Biochemist: The target is ferrous iron transport protein A from Synergistota.

Target sequence: MATMLCSLTDGQTAKIVELPQGMSGRRLEALGLRPGKVVTKVSGMPFCGPITVILDGRQIAIGHGICRKVAVEPLAGRKAP

Starting antibody Fv: VH: QVQLQESGPGLVKPSETLSLTCTVSGFIDSDAAFHWVRQAPGKGLEWLGVIDYEGWTRYNTPFTSRLTISVDTSKNQFSLKLSSVTAADTAVYYCARDDGTWFEHWGQGTLVTVSS VL: EIVLTQSPDFQSVTPKEKVTITCRASQSVDKIFHWYQQKPDQSPKLLIKHVSELHSGIPSRFSGSGSGTDFTLTINSLEAEDAATYYCQQAYTLPLTFGQGTKLEIK

Co-folded model of the target and the binder:
């Protein structure tokens, strides 16, 4: 079941399904987010300001207004230690 | 302080289009999103959809064929159009600002009655 | 879609009593779960966000608990002004959904 990036909980891993079009999508692509990439949420309350994710070993911050528009598929069996 | 106010006709005939506007005043956050929620008399709350200032929308599944939500950024207004209405669409309609998955700011609501 | 089922639908209560309202989700919503109060002819009012965080200005007699699929709203010592309908809400996934409501009346 696909959900939104802003709905992930700390430690949850998900695959990017879809980016929004326009400037929001271009910003995410500049940070290396693309469909098929796997991210892990590090911190940030859902829908409350920026969240931090790990992408390819790097921590990146994603703003509230953008993360609600990114579709993701949570990956089963991946949990925070 | 943000304030929301719904406006539009209170009576709509069956099969016609219900049209409402939410006017937002006070603090403007360009990253904000706004939701429409309705409540039939004596019933619970029903989420209709969401829009943001970029025009990004999502609609509740039963309404995808009849519902259009739009934004006029120059007037800071969000509009709802619901086509082909029936008596089942009689409700109080609210707009609400997305405050981090919860709704802290609501309009006062406007009753729309669908009747011949 | 995630269905939220509240219990009870209706309860008549005496002031000063402890009131418990439950909400069960059809699948996990983690902690992306909120409670609202609605009095007649008024818009819903946010009470508790993220399961247990009391919203600013809400009396401390209100509290929330739970996780995943089972959540509880508690009013520790009911006041007459607490007569209202209470709704739970999840925002873990779209579409956003609300419980069917629990109406509390005094005596």
């Amino acid at each position: 079941m696909a959900t939104m990036l802003c709905s992930l909980t700390d430690g949850q891993t998900a695959k990017i399904v879809e980016l929004p079009q326009g400037m929001s999508g271009r910003r995410l692509e500049a940070l290396g987010l693309r469909p098929g990439k796997v991210v892990t949420k590090v911190s940030g309350m859902p829908f409350c300001g920026p969240i931090t994710v790990i992408l390819d070993g790097r921590q990146i911050a994603i703003g509230h207004g953008i993360c609600r528009k990114v579709a993701v598929e949570p990956l089963a069996g991946r949990k925070a230690p | 302080q943000v304030q929301l106010q719904e406006s539009g006709p209170g009576l709509v005939k069956p099969s016609e289009t219900l049209s409402l506007t939410c006017t937002v005043s006070g603090f403007i956050d360009s990253d904000a999103a706004f939701h429409w929620v309705r409540q039939a008399p004596g019933k619970g709350l029903e989420w209709l959809g969401v829009i943001d200032y970029e025009g990004w929308t999502r609609y509740n599944t039963p309404f995808t064929s009849r519902l259009t939500i739009s934004v006029d950024t120059s007037k800071n207004q969000f509009s709802l159009k619901l086509s082909s209405v029936t008596a089942a669409d009689t409700a109080v309609y609210y707009c609400a600002r997305d405050d981090g998955t919860w709704f802290e700011h609501w309009g006062q609501g406007t009753l729309v009655t669908v009747s011949s | 879609e995630i269905v939220l089922t509240q219990s009870p639908d209706f309860q008549s209560v005496t002031p000063k009593e402890k009131v418990t309202i439950t909400c069960r989700a059809s699948q996990s919503v983690d902690k992306i779960f909120h409670w609202y109060q609605q009095k007649p002819d008024q818009s819903p009012k946010l009470l508790i966000k993220h399961v247990s965080e009391l919203h600013s200005g809400i009396p401390s007699r209100f509290s929330g608990s739970g996780s995943g699929t089972d959540f509880t709203l508690t009013i520790n010592s009911l006041e007459a002004e607490d007569a209202a309908t209470y709704y739970c809400q999840q925002a873990y996934t779209l579409p956003l959904t609300f419980g069917q409501g629990t109406k509390l009346e005094i005596k």

Structural biologist: All structures and outcomes here are computed predictions, with no binding measurements behind them.

Biochemist: Numbering runs sequentially along each chain, with H: for heavy, L: for light and no prefix for the target. How does the first mutant, H:Arg58Glu with L:Asp30Asn, fare?

Structural biologist: It scores about level with the start, which remains the working design. H:Arg58 only grazes Glu18, and the glutamate finds no steady partner. L:Asn30 sits more firmly against Thr9 than the aspartate, while L:Tyr92 gains contact with Ser7 and L:Thr93 with Thr3. These additions bring no clear net benefit.

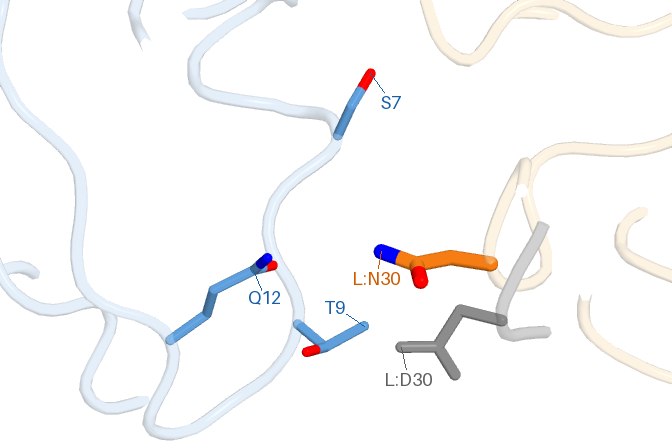
L:Asp30Asn is shown with Ser7, Thr9 and Gln12, with the old side chain gray, the new one orange and target residues blue. Throughout, dashed lines are the polar contacts of just the one model drawn; some don't hold up in repeat predictions, and the text doesn't count them.

Biochemist: What about L:Tyr92Leu, in CDR-L3?

Structural biologist: That scores far below the working design. L:Tyr92 hydrogen-bonds to Thr3 through its backbone, and with leucine the antibody cannot be placed reliably on the target. Leucine has the same backbone groups, so the tyrosine side chain may help position the loop.

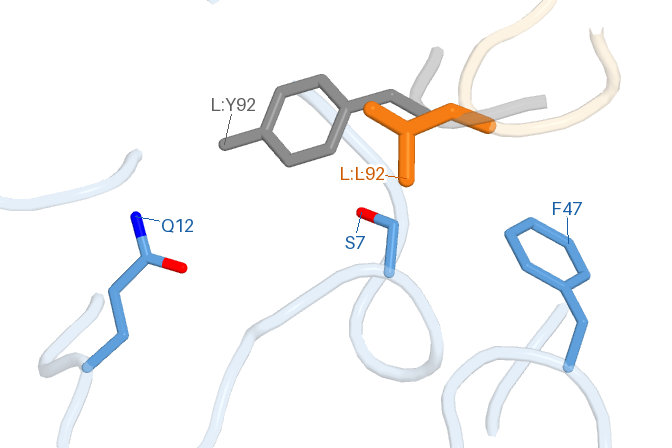
L:Tyr92Leu appears beside the target's Ser7, Gln12 and Phe47.

Biochemist: And a polar residue there, L:Tyr92Asn?

Structural biologist: It also scores far below the working design. The binding arrangement is again uncertain, so the bond to Thr3 cannot be traced. Neither an aliphatic nor a small polar side chain replaces tyrosine, which suggests that the ring's size or shape matters.

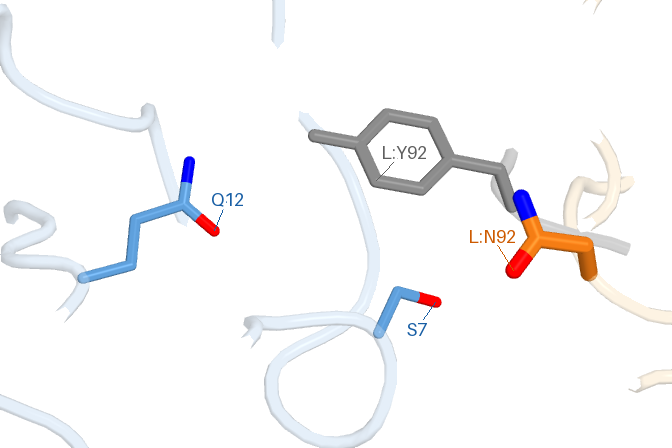
L:Tyr92Asn is drawn with the target's Ser7 and Gln12.

Biochemist: What does H:Ala32Lys do in CDR-H1?

Structural biologist: The mutant scores about the same as the working design, so alanine stays. Both residues merely brush Arg68. A new positive charge near arginine could be repulsive, but the contact is probably too marginal to matter.

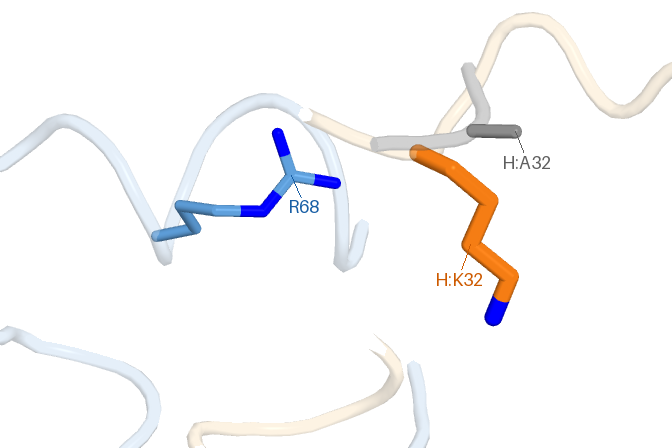
H:Ala32Lys is shown near the target's Arg68.

Biochemist: How about L:Glu53His, in CDR-L2?

Structural biologist: This scores above the start and becomes the working design. The glutamate has no lasting target contact, whereas histidine rests against Phe47. An aromatic imidazole plausibly suits that nonpolar ring better than a carboxylate does. Elsewhere, L:Tyr92 gains contact with Ser7.

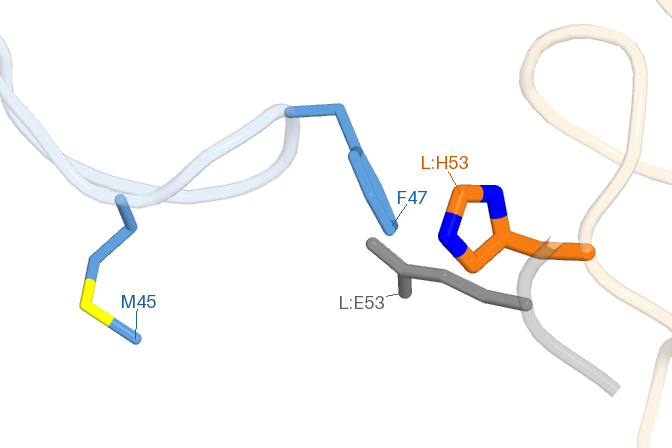
L:Glu53His appears with the target's Met45 and Phe47.

Biochemist: With L:His53 in place, what does L:Tyr92Leu do?

Structural biologist: It scores far below the new working design. Here the tyrosine lies against both Thr3 and Ser7 and hydrogen-bonds to each through its backbone. Leucine keeps the Ser7 interactions but loses those with Thr3, consistent with the ring holding CDR-L3 against the target's N-terminal stretch.

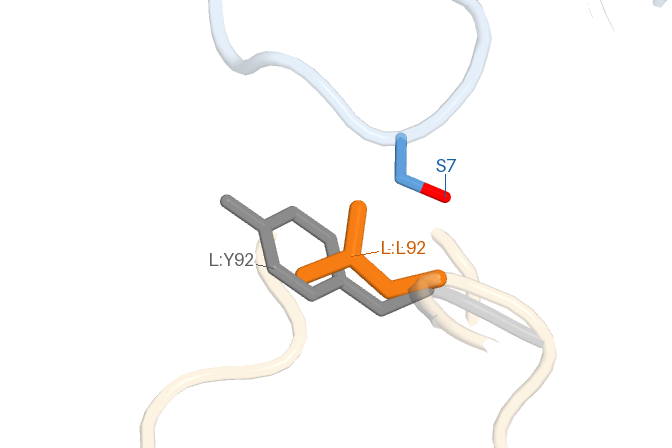
L:Tyr92Leu is shown by Ser7, with the old binder laid onto the new pose.

Biochemist: What happens with H:Asp52Tyr, in CDR-H2?

Structural biologist: The mutant scores far below the working design. H:Asp52 nestles against Lys69 and forms a salt bridge with it, while the tyrosine version yields no dependable complex. Lost charge or added bulk could be responsible.

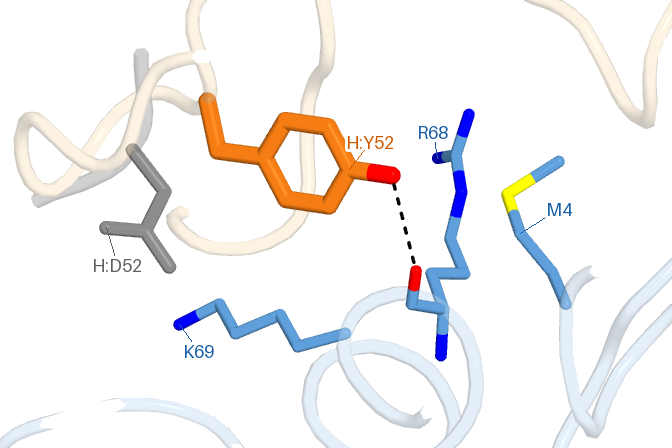
H:Asp52Tyr is drawn with the target's Met4, Arg68 and Lys69.

Biochemist: And H:Asp99Glu, in CDR-H3?

Structural biologist: It scores roughly on a par with the working design and is not kept. Aspartate skims Cys48, and the longer glutamate skims both Cys48 and His64. The charge is unchanged, and the extra reach apparently adds little.

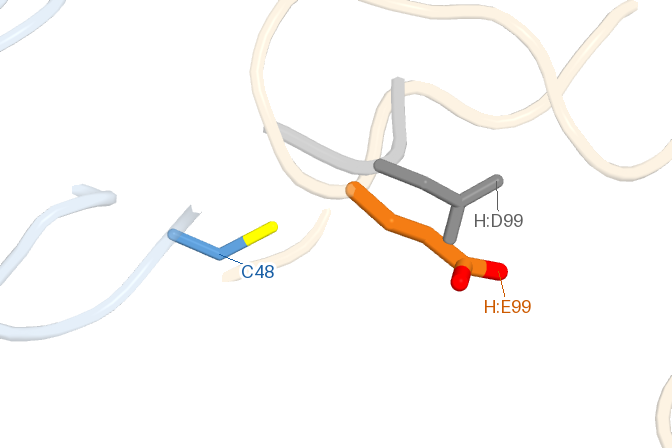
H:Asp99Glu appears next to the target's Cys48.

Biochemist: How does H:Asp52Asn compare?

Structural biologist: This one scores far below the working design. Asparagine is close to aspartate in size but cannot form the salt bridge to Lys69, and no trustworthy binding mode emerges. Taken with the tyrosine result, that points to a need for negative charge here.

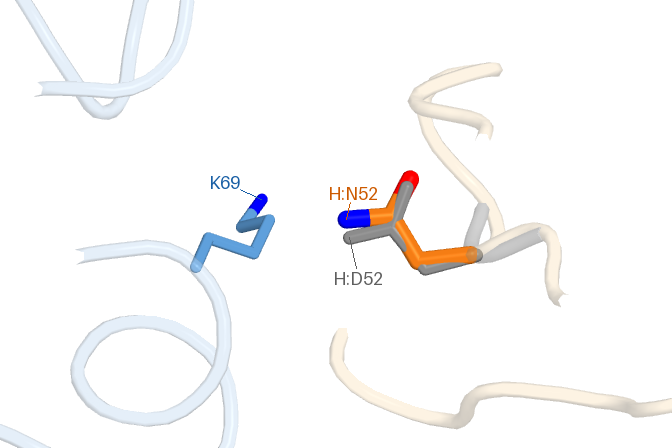
H:Asp52Asn is shown by Lys69, with the mutant laid onto the earlier design's pose.

Biochemist: What about H:Trp56Glu together with L:His50Ile?

Structural biologist: The pair scores far below the working design. H:Trp56 in CDR-H2 lies against Arg68 and Lys69, and L:His50 in CDR-L2 against Phe47. The mutant's placement is too uncertain to assign contacts. Both substitutions remove rings, which offer broad surfaces to long basic side chains and to other rings, but I cannot tell which loss matters more.

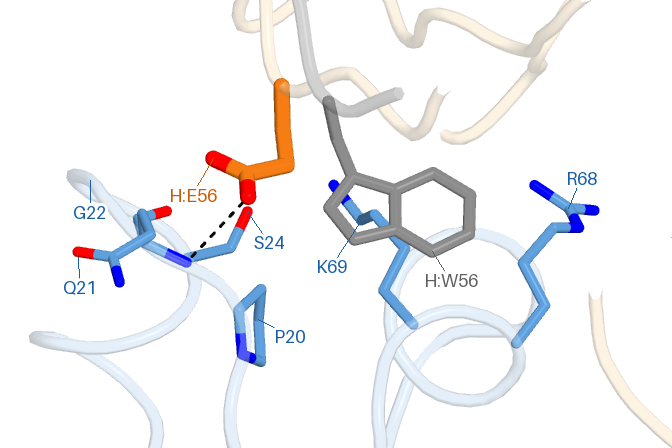
H:Trp56Glu is drawn amid the target's Pro20, Gln21, Gly22, Ser24, Arg68 and Lys69.

Biochemist: And H:Asp52Tyr combined with L:His53Phe?

Structural biologist: That mutant scores far below the working design too. The original residues engage Lys69 and Phe47 respectively, and the replacements leave the complex ill defined. H:Asp52Tyr causes a large drop alone, so this says little about phenylalanine at L:53.

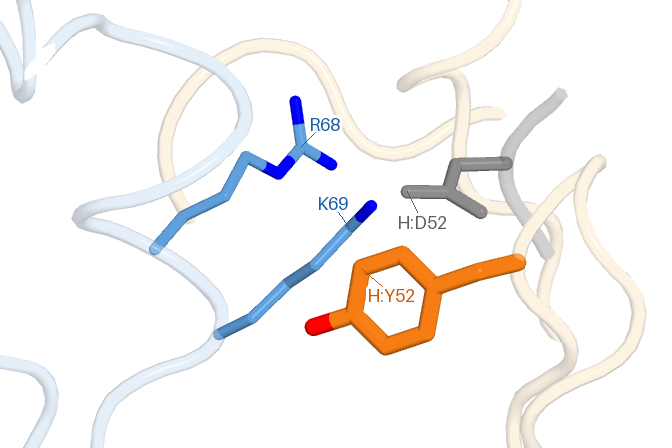
H:Asp52Tyr appears alongside the target's Arg68 and Lys69.

Biochemist: What comes of H:Ala33Asn with H:Glu54Thr?

Structural biologist: Together they score far below the working design. H:Ala33 in CDR-H1 touches Arg68, while H:Glu54 in CDR-H2 hydrogen-bonds to Ser24 and forms a salt bridge with Lys69. The mutant has no convincing placement. Threonine lacks glutamate's reach and charge, and asparagine might crowd Arg68, but the effects cannot be separated.

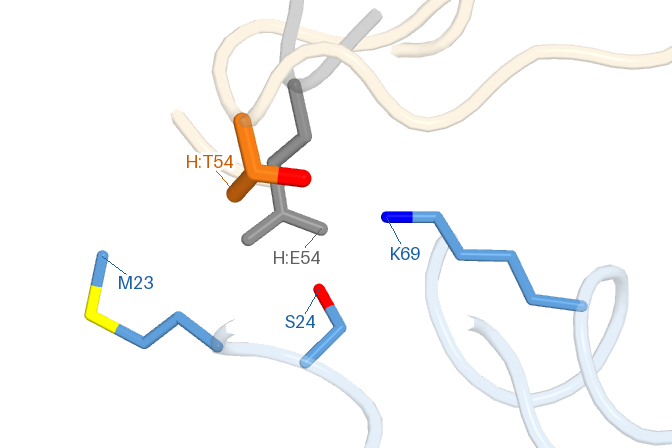
H:Glu54Thr is shown with the target's Met23, Ser24 and Lys69.

Biochemist: How does H:Gly100Pro fare in CDR-H3?

Structural biologist: It scores above the working design and is carried forward with L:His53. Glycine makes only glancing contact with Phe47, Cys48 and His64, whereas proline fits against Cys48 and His64. Neighbouring H:Thr101 also gains contact with Cys48.

In exchange, the backbone hydrogen bonds from H:Asp31 to Arg68 and from L:Tyr92 to Ser7 disappear, as does the contact between H:Ala33 and Arg68. Proline's added nonpolar surface, and perhaps a stiffer loop, seem to outweigh those losses.

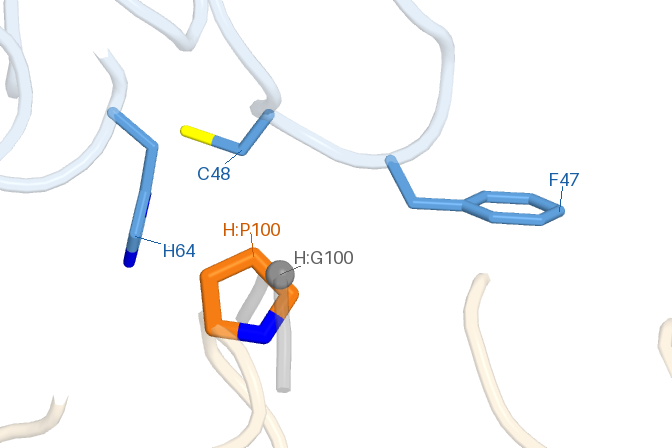
H:Gly100Pro is drawn with the target's Phe47, Cys48 and His64.

Biochemist: What does H:Glu54Tyr do?

Structural biologist: It scores below the working design, so glutamate stays. The hydrogen bond to Ser24 and the salt bridge to Lys69 give way to a faint touch on Lys69. A neutral ring appears to be a poor exchange for a carboxylate serving both partners.

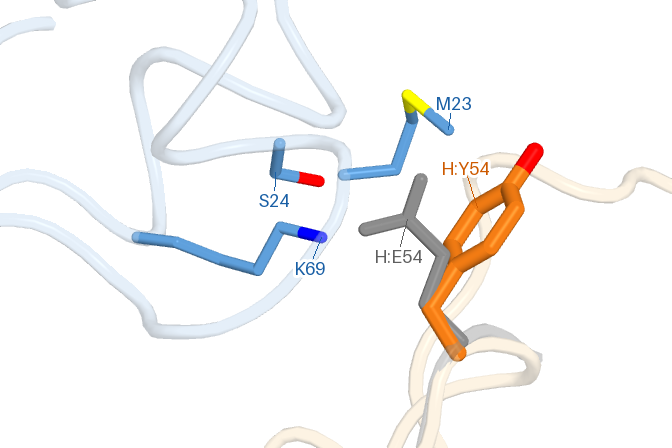
H:Glu54Tyr appears near the target's Met23, Ser24 and Lys69.

Biochemist: And L:Asp30Asn with L:Leu94Tyr?

Structural biologist: This mutant scores above the working design, and both substitutions are kept. In CDR-L1, L:Asp30 only brushes Ser7 and Thr9, whereas asparagine hydrogen-bonds to the Ser7 backbone and leans on Thr9. Its amide can donate a hydrogen bond, which a carboxylate cannot. In CDR-L3, L:Leu94 has no steady partner, but tyrosine reaches Met4, and methionine often pairs well with aromatic rings.

The backbone bonds from H:Asp31 to Arg68 and from L:Tyr92 to Ser7 also return. Neither substitution appears alone, and L:Asp30Asn brings no clear gain when paired with H:Arg58Glu, so the credit belongs to the pair.

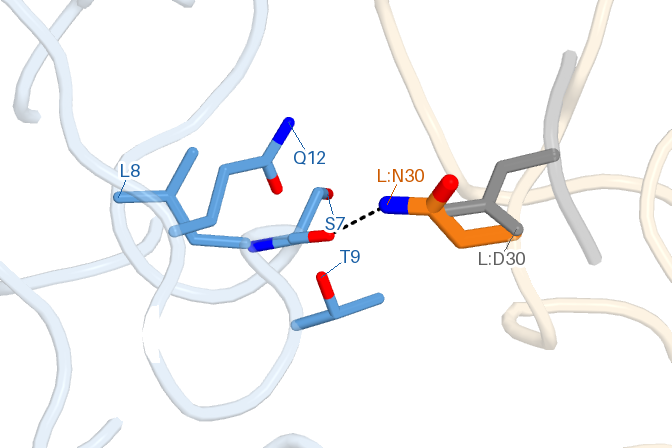
L:Asp30Asn is shown with the target's Ser7, Leu8, Thr9 and Gln12.

Biochemist: Which design is best overall?

Structural biologist: The one carrying L:Glu53His, H:Gly100Pro, L:Asp30Asn and L:Leu94Tyr. It scores far above the start, and its interface is predicted with confidence.

Final sequence: VH: QVQLQESGPGLVKPSETLSLTCTVSGFIDSDAAFHWVRQAPGKGLEWLGVIDYEGWTRYNTPFTSRLTISVDTSKNQFSLKLSSVTAADTAVYYCARDDPTWFEHWGQGTLVTVSS VL: EIVLTQSPDFQSVTPKEKVTITCRASQSVNKIFHWYQQKPDQSPKLLIKHVSHLHSGIPSRFSGSGSGTDFTLTINSLEAEDAATYYCQQAYTYPLTFGQGTKLEIK

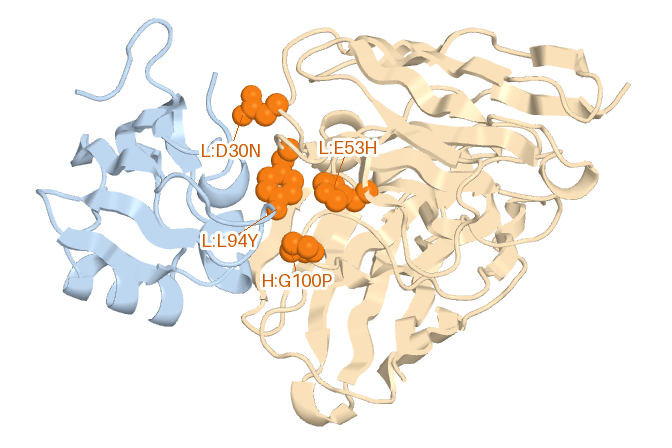
The whole final complex is shown with the target pale blue, the binder pale orange and side chains that differ from the start as orange spheres.

Biochemist: So what does this target want from a binder?

Structural biologist: Around Arg68 and Lys69, the predictions favor acids and a broad ring. H:Asp52 and H:Glu54 form salt bridges with Lys69, and H:Trp56 lies against it. Arg68 meets H:Asp98 and the backbone of H:Asp31.

Around Phe47, they favor aromatic side chains, supplied by L:His50, L:His53 and H:Trp102, with compact H:Pro100 against Cys48 and His64. Along the N-terminal stretch, they favor L:Tyr92 against Thr3 and Ser7, plus the combination of an amide at L:30 for Ser7 and Thr9 and a tyrosine at L:94 for Met4.

They argue against removing either acid beside Lys69, replacing L:Tyr92 with leucine or asparagine, or giving up the H:Trp56 and L:His50 rings together. Longer side chains that still only graze the target, as at H:32 and H:99, offer little predicted benefit.